The target is the hydrogenase maturation factor HypA from Bacillota.

Target sequence: MHELGIVFHIINSLESVGRENQLTQVANVTLEIGEVSGVVDSYLKDCWKWASEKSSLLRGAKLITQEIPAVTYCEDCHQTYGTVEHGKVCPFCLGGNTYLVAGNEFNIKEIEAC

Starting antibody Fv, numbered sequentially along each chain: VH: QVQLVQSGAEVKKPGSSVKVSCKASGYDFKIHYTHWVRQAPGQGLEWMGEILVLFDTTDYNQRFKGRVTITADESTSTAYMELSSLRSEDTAVYYCAREGDYVLNALDIWGQGTLVTVSS VL: DIVMTQTPLSLSVTPGQPASISCRSSQSLLDLFNYIDLHWYLQKPGQSPQLLIYEASKRFSGVPDRFSGSGSGTDFTLKISRVEAEDVGVYYCMQSFSDHWTFGQGTKLEIK

A model of the two together, with the target as the first chain:
């Protein structure tokens, strides 16, 4: 899915919420984005700036993004560690029996509207 | 009227390059992805890559390993696909296609196709 | 890459009878917003492909209601309730879930 496509999915969802709740203006949209989700934050914000101007509800709305750190669990030694720093090899025991437990999320956390 | 019109058929020798054009009309070319898809004779469809003028972004099918270059000219609403180091197996019909409304994520308008024949 | 597998690869149907085409993906096509990134195209003889069904089940503009799509996860079906002569061609499923789009092999529909 393209970042521009992600932005349009968000806008469509928020326009639906706006109709259901009789909103006329959104000031801020806050997203939670996993560190290893594959989403490029700066590109997403460029897409948002362009696409939100097409919506009367979302025109001028600020996109705020909050990173969820990527965390990996090692089954060999039962420790967690930062995924980006160490990858698939556990820094504590050098074992490779590891899997991601956080950092691939994408959520609409909150909106500020009237 | 919304349409994509491609350049005419080409005959090329192995090792050369081909550049196919795709002129868009009837819509805002800048804000829609344009994709390239090929079809070898009697075969299925193979995605080659895409371009979005709005953010000057491209993406390519790694199978082509840098032989494909996709460009666009916003002033003429024309996309281009150049395939280099041509081989006989590159003989195919090459299509450009528009990605529809962004929530659609599908190819809703297709060009007429351009036959490229690679033979010695 | 996400592999798309169509069954059957060829289908011969008496006019007025139903037809059914299966498409299976190597992974789920359900995106973060619960849309299904699976689409169906028809390529009539000598023509460019045309969009029939998008998001697994939604008919594209101008597509007759005898065409319907269904499915979820990894298994998808295109149905034609009553095949007409104009329905001949090759049907392709396609996924747009990943950054690298892929098509099924195609299913050729012929009239008996």
């Amino acid at each position: 899915m393209h970042e521009l496509g992600i932005v349009f999915h968000i806008i469509n969802s928020l326009e639906s919420v706006g109709r259901e709740n009789q909103l006329t203006q959104v000031a801020n949209v806050t997203l939670e984005i996993g560190e290893v989700s594959g989403v490029v934050d700066s590109y997403l914000k460029d897409c948002w700036k362009w696409a939100s101007e097409k919506s009367s509800l979302l025109r001028g709305a600020k996109l705020i993004t909050q990173e969820i750190p990527a965390v990996t669990y090692c089954e060999d030694c039962h420790q967690t560690y930062g995924t980006v720093e160490h990858g698939k090899v556990c820094p504590f025991c050098l074992g490779g029996n590891t899997y991601l437990v956080a950092g691939n999320e994408f959520n609409i956390k909150e909106i500020e509207a009237c | 009227q919304v349409q994509l019109v491609q350049s005419g058929a080409e005959v090329k020798k192995p090792g050369s390059s081909v550049k196919v054009s795709c002129k868009a009309s009837g819509y805002d070319f800048k804000i829609h992805y344009t994709h390239w898809v090929r079809q070898a004779p009697g075969q299925g469809l193979e995605w080659m890559g895409e371009i979005l003028v709005l953010f000057d972004t491209t993406d390519y099918n790694q199978r082509f390993k840098g032989r494909v270059t996709i460009t666009a000219d916003e002033s003429t609403s024309t996309a281009y696909m150049e395939l280099s180091s041509l081989r006989s197996e590159d003989t195919a019909v090459y299509y450009c296609a528009r990605e529809g409304d962004y929530v659609l994520n599908a190819l809703d308008i297709w060009g007429q196709g351009t036959l490229v024949t690679v033979s010695s | 890459d996400i592999v798309m597998t169509q069954t059957p690869l060829s289908l011969s149907v008496t006019p007025g009878q139903p037809a059914s085409i299966s498409c299976r993906s190597s992974q789920s096509l359900l995106d973060l917003f619960n849309y299904i990134d699976l689409h169906w195209y028809l390529q009539k003889p000598g023509q460019s492909p045309q969009l029939l069904i998008y998001e697994a089940s939604k008919r594209f503009s101008g597509v007759p209601d005898r065409f319907s799509g269904s499915g979820s996860g990894t298994d998808f079906t295109l149905k034609i309730s009553r095949v007409e002569a104009e329905d001949v061609g090759v049907y392709y499923c396609m996924q747009s879930f990943s950054d690298h789009w892929t098509f099924g092999q195609g299913t050729k529909l012929e009239i008996k």

Nothing was measured at the bench: all structures and effects on binding are computed predictions.

## Mutant 1

The first mutant combined heavy-chain p.Tyr33His + light-chain p.Phe33Leu. In the starting design, the tyrosine lay against target His2, and the phenylalanine touched target Ile6, His9, Ile10 and Phe106. The pair was predicted to improve binding greatly, and this mutant became the parent.

The new histidine still met target His2. The leucine gave up target Ile10 but reached Met1, and light-chain Tyr35 gained a hydrogen bond to target His9. A smaller, more flexible hydrophobic side chain may have fitted this patch better, although neither change was tested alone.

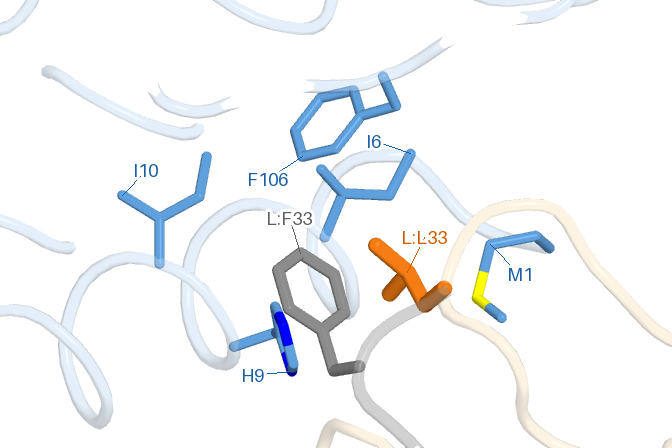
Light-chain p.Phe33Leu, with the old side chain in gray, the new one in orange, and target Met1, Ile6, His9, Ile10 and Phe106 in blue. Only one of the repeated predictions is pictured each time, with dashes for its possible hydrogen bonds; the description keeps to bonds found in a majority of the models.

## Mutant 2

In heavy-chain p.Val53Ala + light-chain p.Phe97Val, the original valine had no lasting target contact, and the phenylalanine only grazed target Met1. Binding was predicted to improve, so both changes were carried forward.

Neither replacement added a contact itself. Nearby, heavy-chain Leu52 met target Leu4, heavy-chain Thr57 hydrogen-bonded to target Tyr43, and light-chain Leu32 reached target Ser37, while light-chain Tyr35 lost its hold on target His9. The smaller side chains perhaps let their neighbors settle differently.

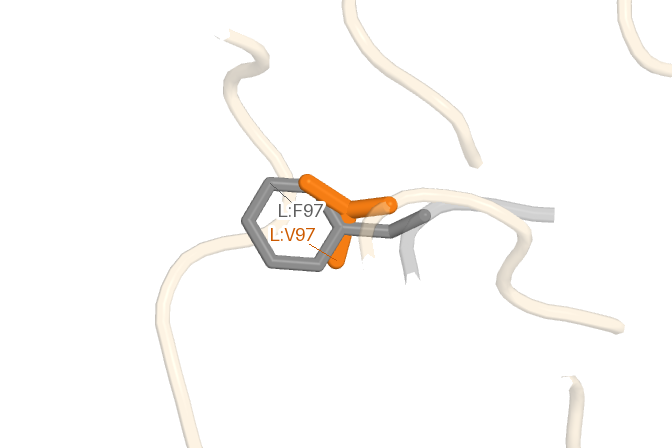
Light-chain p.Phe97Val, with no target residue near enough to be drawn.

## Mutant 3

Next came heavy-chain p.Tyr102Val + light-chain p.Leu33Lys. The tyrosine had rested on target Phe8, and the leucine on target Met1, Ile6, His9 and Phe106. These changes were predicted to impair binding severely, and the parent was retained.

The valine preserved the contact with target Phe8, whereas the lysine lost target Met1 and Phe106. Placing a charge in a largely nonpolar patch was the likelier cost.

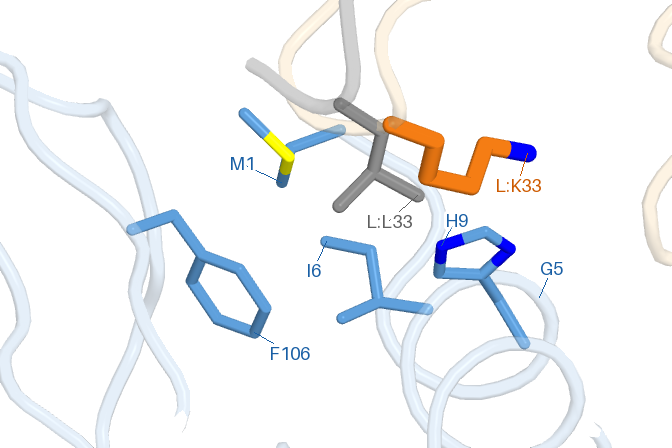
Light-chain p.Leu33Lys beside target Met1, Gly5, Ile6, His9 and Phe106.

## Mutant 4

Light-chain p.Leu33Tyr + p.Tyr35Gly replaced the same leucine along with a tyrosine that only brushed target His9. A large impairment of binding was predicted, and neither change was kept.

The new tyrosine touched target Ile6 and His9 but missed Met1 and Phe106, and the glycine made no stable contact. The bulky, polar-tipped ring may have fitted poorly, and glycine may also have loosened the loop.

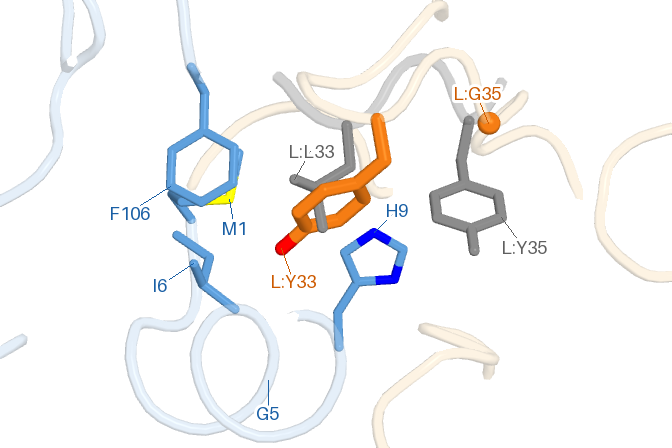
Light-chain p.Leu33Tyr + p.Tyr35Gly with target Met1, Gly5, Ile6, His9 and Phe106.

## Mutant 5

Heavy-chain p.Tyr102Gly + p.Val103Tyr altered adjacent CDR-H3 residues, which had touched target Phe8 and His9, respectively. Together they were predicted to improve binding, making this mutant the new parent.

The glycine only skimmed target Gly5 and Phe8, but the new tyrosine lay against target Gly5 and Ile6. Light-chain Tyr35 regained its hydrogen bond to target His9, and light-chain Leu32 took over contact with target Met1 from light-chain Asp31 and Leu33. A glycine leaves room on a helix surface, so the relocated ring plausibly filled the space over target Gly5.

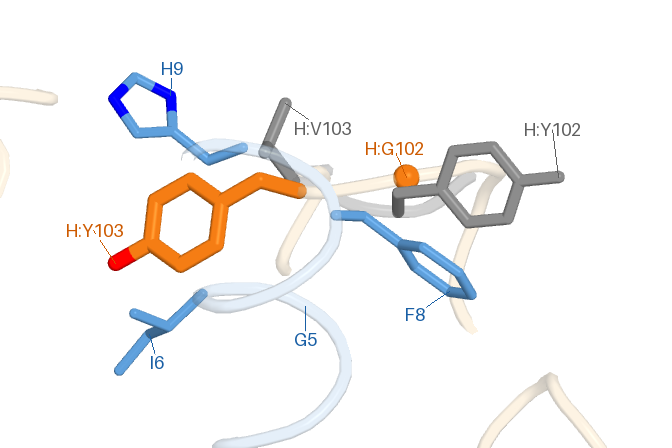
Heavy-chain p.Tyr102Gly + p.Val103Tyr with target Gly5, Ile6, Phe8 and His9.

## Mutant 6

Before heavy-chain p.Phe55Trp + light-chain p.Trp101Ser, the phenylalanine contacted target Tyr43, Asp46 and Cys47, and the light-chain tryptophan flanked target His2. The combination was predicted to impair binding sharply and was set aside.

The new heavy-chain tryptophan kept the phenylalanine's partners and added target Leu4 and Trp50, but the serine fell short of the target. Losing the ring beside target His2 probably outweighed any benefit from the added contacts.

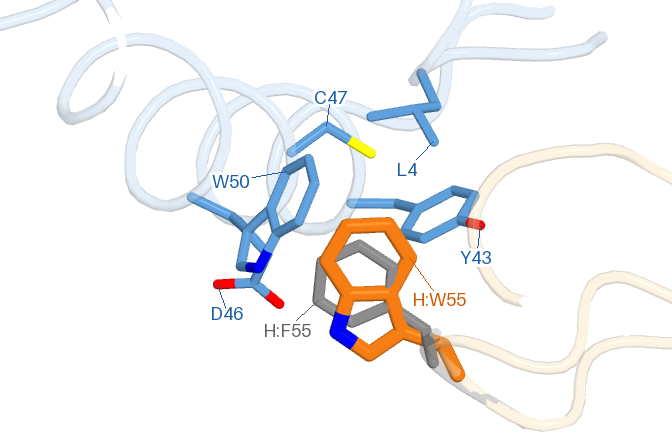
Heavy-chain p.Phe55Trp among target Leu4, Tyr43, Asp46, Cys47 and Trp50.

## Mutant 7

Heavy-chain p.His33Tyr + p.Thr57Ile replaced a histidine that touched target His2 and a threonine that hydrogen-bonded to target Tyr43. The model predicted impaired binding, so the parent stood.

The tyrosine kept the contact with target His2 and added hydrogen bonds to the backbone of target Glu3 and Leu4. The isoleucine touched target Tyr43 but had no hydroxyl to bond with it, and heavy-chain Phe55 lost that residue too. The looser hold on target Tyr43 may explain the result.

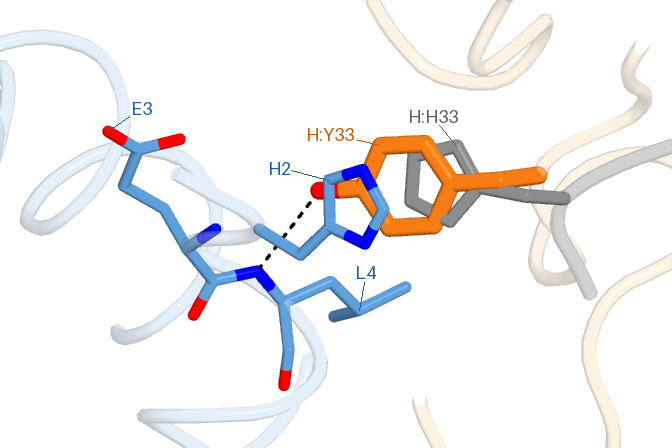
Heavy-chain p.His33Tyr near target His2, Glu3 and Leu4.

## Mutant 8

Heavy-chain p.His33Gln + p.Leu54Trp exchanged the histidine beside target His2 and a leucine resting on target Trp50. This pair was predicted to impair binding and was dropped.

The tryptophan spread across target Leu4, Cys47 and Trp50, while heavy-chain Leu52 lost target Leu4. The glutamine bonded to the backbone of target Met1, but both it and heavy-chain Glu50 were now out of contact with target His2. Disruption around that histidine was a likely cause.

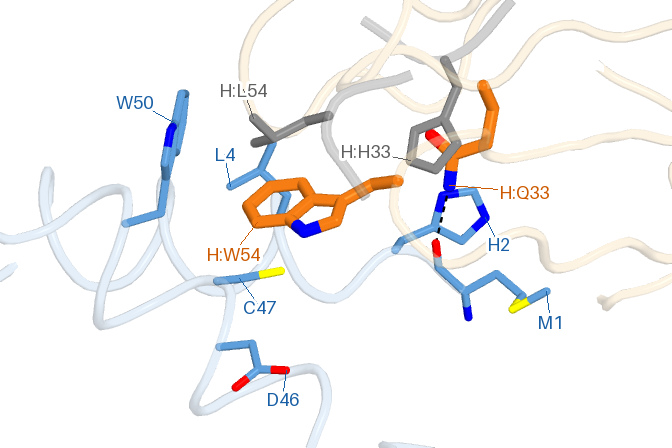
Heavy-chain p.His33Gln + p.Leu54Trp with target Met1, His2, Leu4, Asp46, Cys47 and Trp50.

## Mutant 9

With light-chain p.Leu33Asp + p.Trp101Phe, the changes fell on the leucine touching target Ile6, His9 and Phe106 and the tryptophan touching target His2. Binding was predicted to be greatly impaired, leaving the parent in place.

The aspartate made only glancing contact with target His9 and Phe106, the phenylalanine had no steady partner, and light-chain Tyr35 let go of target His9. A short, charged side chain probably suited the nonpolar patch badly, and the smaller ring seemed unable to stand in for tryptophan.

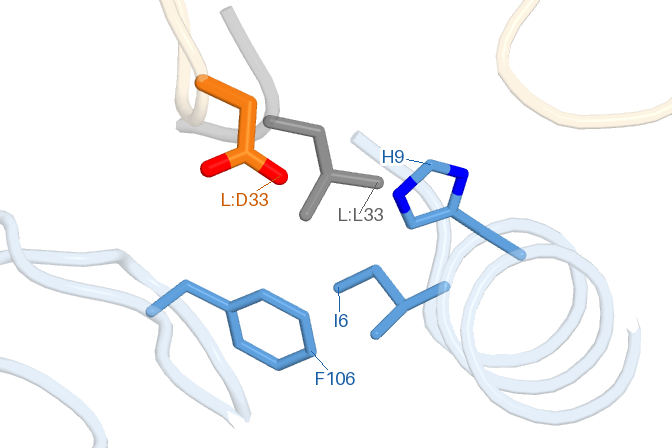
Light-chain p.Leu33Asp beside target Ile6, His9 and Phe106.

## Mutant 10

Heavy-chain p.Leu54Ile + p.Tyr103Thr replaced the leucine on target Trp50 and the tyrosine over target Gly5 and Ile6. The changes were predicted to impair binding substantially and were not retained.

The isoleucine still met target Trp50. The threonine, however, touched target His9 instead of Gly5 and Ile6, and light-chain Tyr35 lost its hydrogen bond and packing there. Removal of the ring from the helix surface was probably the larger cost.

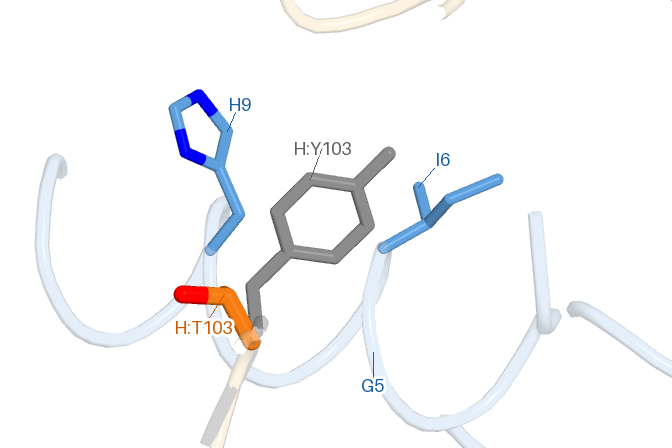
Heavy-chain p.Tyr103Thr with target Gly5, Ile6 and His9.

## Mutant 11

In heavy-chain p.Lys30Tyr + light-chain p.Asp99Phe, the lysine had scarcely reached target Trp50, whereas the aspartate had hydrogen-bonded to the backbone of target Met1. The prediction was for impaired binding, and the parent was kept.

Neither aromatic replacement found a lasting target contact. The mutant apparently surrendered a useful polar bond, which a new contact between heavy-chain Leu54 and target Leu4 did not repay.

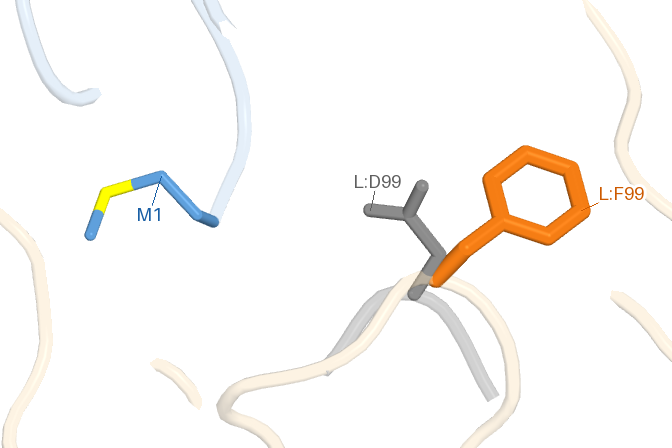
Light-chain p.Asp99Phe next to target Met1.

## Mutant 12

Heavy-chain p.Leu54Glu + light-chain p.Leu32Ala removed two leucines, the first against target Trp50 and the second against target Met1, Ser37 and Phe106. Predicted to impair binding severely, the pair was discarded.

The glutamate stayed against target Trp50 and hydrogen-bonded to it. The alanine retained only target Ser37, and light-chain Tyr35 lost its bond to target His9. Both the reduced nonpolar contact and the cost of partly burying a carboxylate could have contributed.

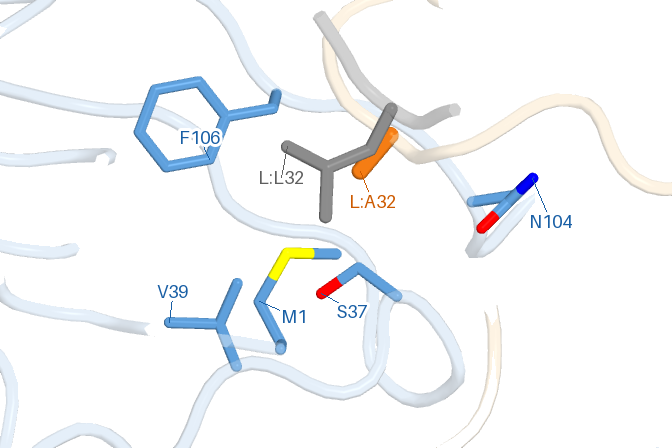
Light-chain p.Leu32Ala with target Met1, Ser37, Val39, Asn104 and Phe106.

## Mutant 13

Heavy-chain p.Leu54Arg + p.Thr57Val changed the leucine touching target Trp50 and the threonine bonded to target Tyr43. This combination was predicted to impair binding, and the parent remained.

Each replacement kept its partner, but valine, although shaped like threonine, could not form the hydrogen bond. As in mutant 7, the missing hydroxyl may have mattered, though the arginine's charge could also have played a part.

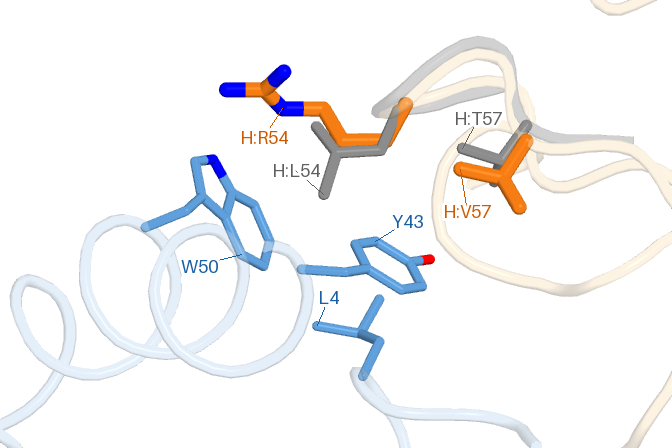
Heavy-chain p.Leu54Arg + p.Thr57Val with target Leu4, Tyr43 and Trp50.

## Mutant 14

Heavy-chain p.Thr57Leu + light-chain p.Leu33Asn replaced the threonine bonded to target Tyr43 and the leucine against target Ile6, His9 and Phe106. The changes were predicted to impair binding greatly and were not adopted.

The complex could not be modelled reliably, so no contacts were available to explain the result.

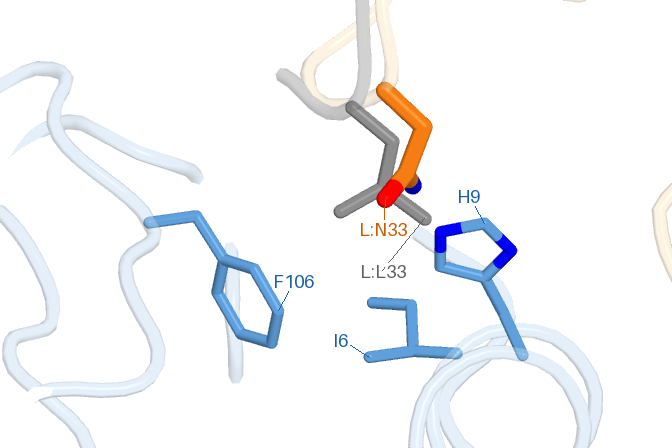
Light-chain p.Leu33Asn with target Ile6, His9 and Phe106.

## The final design

Mutant 5 was the best overall, with binding predicted to be greatly improved over the start and a confidently modelled interface. It carried heavy-chain p.Tyr33His + p.Val53Ala + p.Tyr102Gly + p.Val103Tyr and light-chain p.Phe33Leu + p.Phe97Val.

Final sequence: VH: QVQLVQSGAEVKKPGSSVKVSCKASGYDFKIHHTHWVRQAPGQGLEWMGEILALFDTTDYNQRFKGRVTITADESTSTAYMELSSLRSEDTAVYYCAREGDGYLNALDIWGQGTLVTVSS VL: DIVMTQTPLSLSVTPGQPASISCRSSQSLLDLLNYIDLHWYLQKPGQSPQLLIYEASKRFSGVPDRFSGSGSGTDFTLKISRVEAEDVGVYYCMQSVSDHWTFGQGTKLEIK

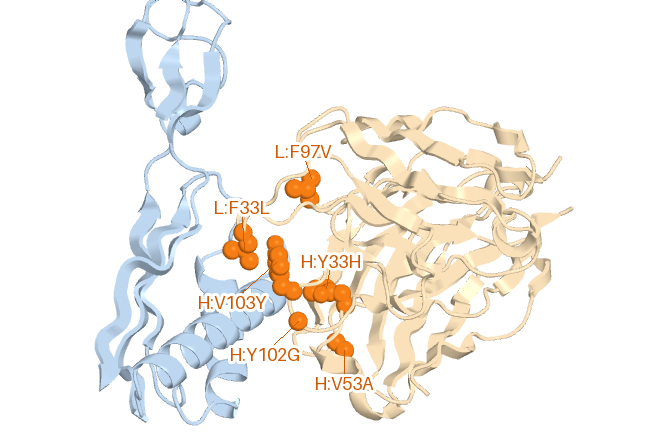
The final complex, with the target in pale blue, the binder in pale orange, and side chains that differ from the start as orange spheres.

## What HypA wants from a binder

Because the changes came in pairs, preferences at single positions remain inferences. At the target's N terminus, the predictions favored surrounding His2 with heavy-chain His33, Glu50 and Glu99 and the large ring of light-chain Trp101, while light-chain Asp99 bonded to the backbone of target Met1.

Along the adjoining helix, they favored an aromatic ring at heavy-chain 103 over target Gly5 and Ile6, and light-chain Tyr35 bonded to target His9. Leucines at light-chain 32 and 33 suited the nonpolar surface of target Met1, Ile6 and Phe106. On the target helix bearing Tyr43 and Trp50, the preference was for hydrophobic heavy-chain Leu54 and Phe55, with a hydroxyl at heavy-chain 57.

The predictions argued against charged or polar residues at light-chain 33, charge at heavy-chain 54, smaller side chains at light-chain 32, light-chain 101 or heavy-chain 103, and nonpolar replacements for heavy-chain Thr57 or light-chain Asp99. They favored preserving the contacts around target His2 over gaining new ones with bulkier residues elsewhere.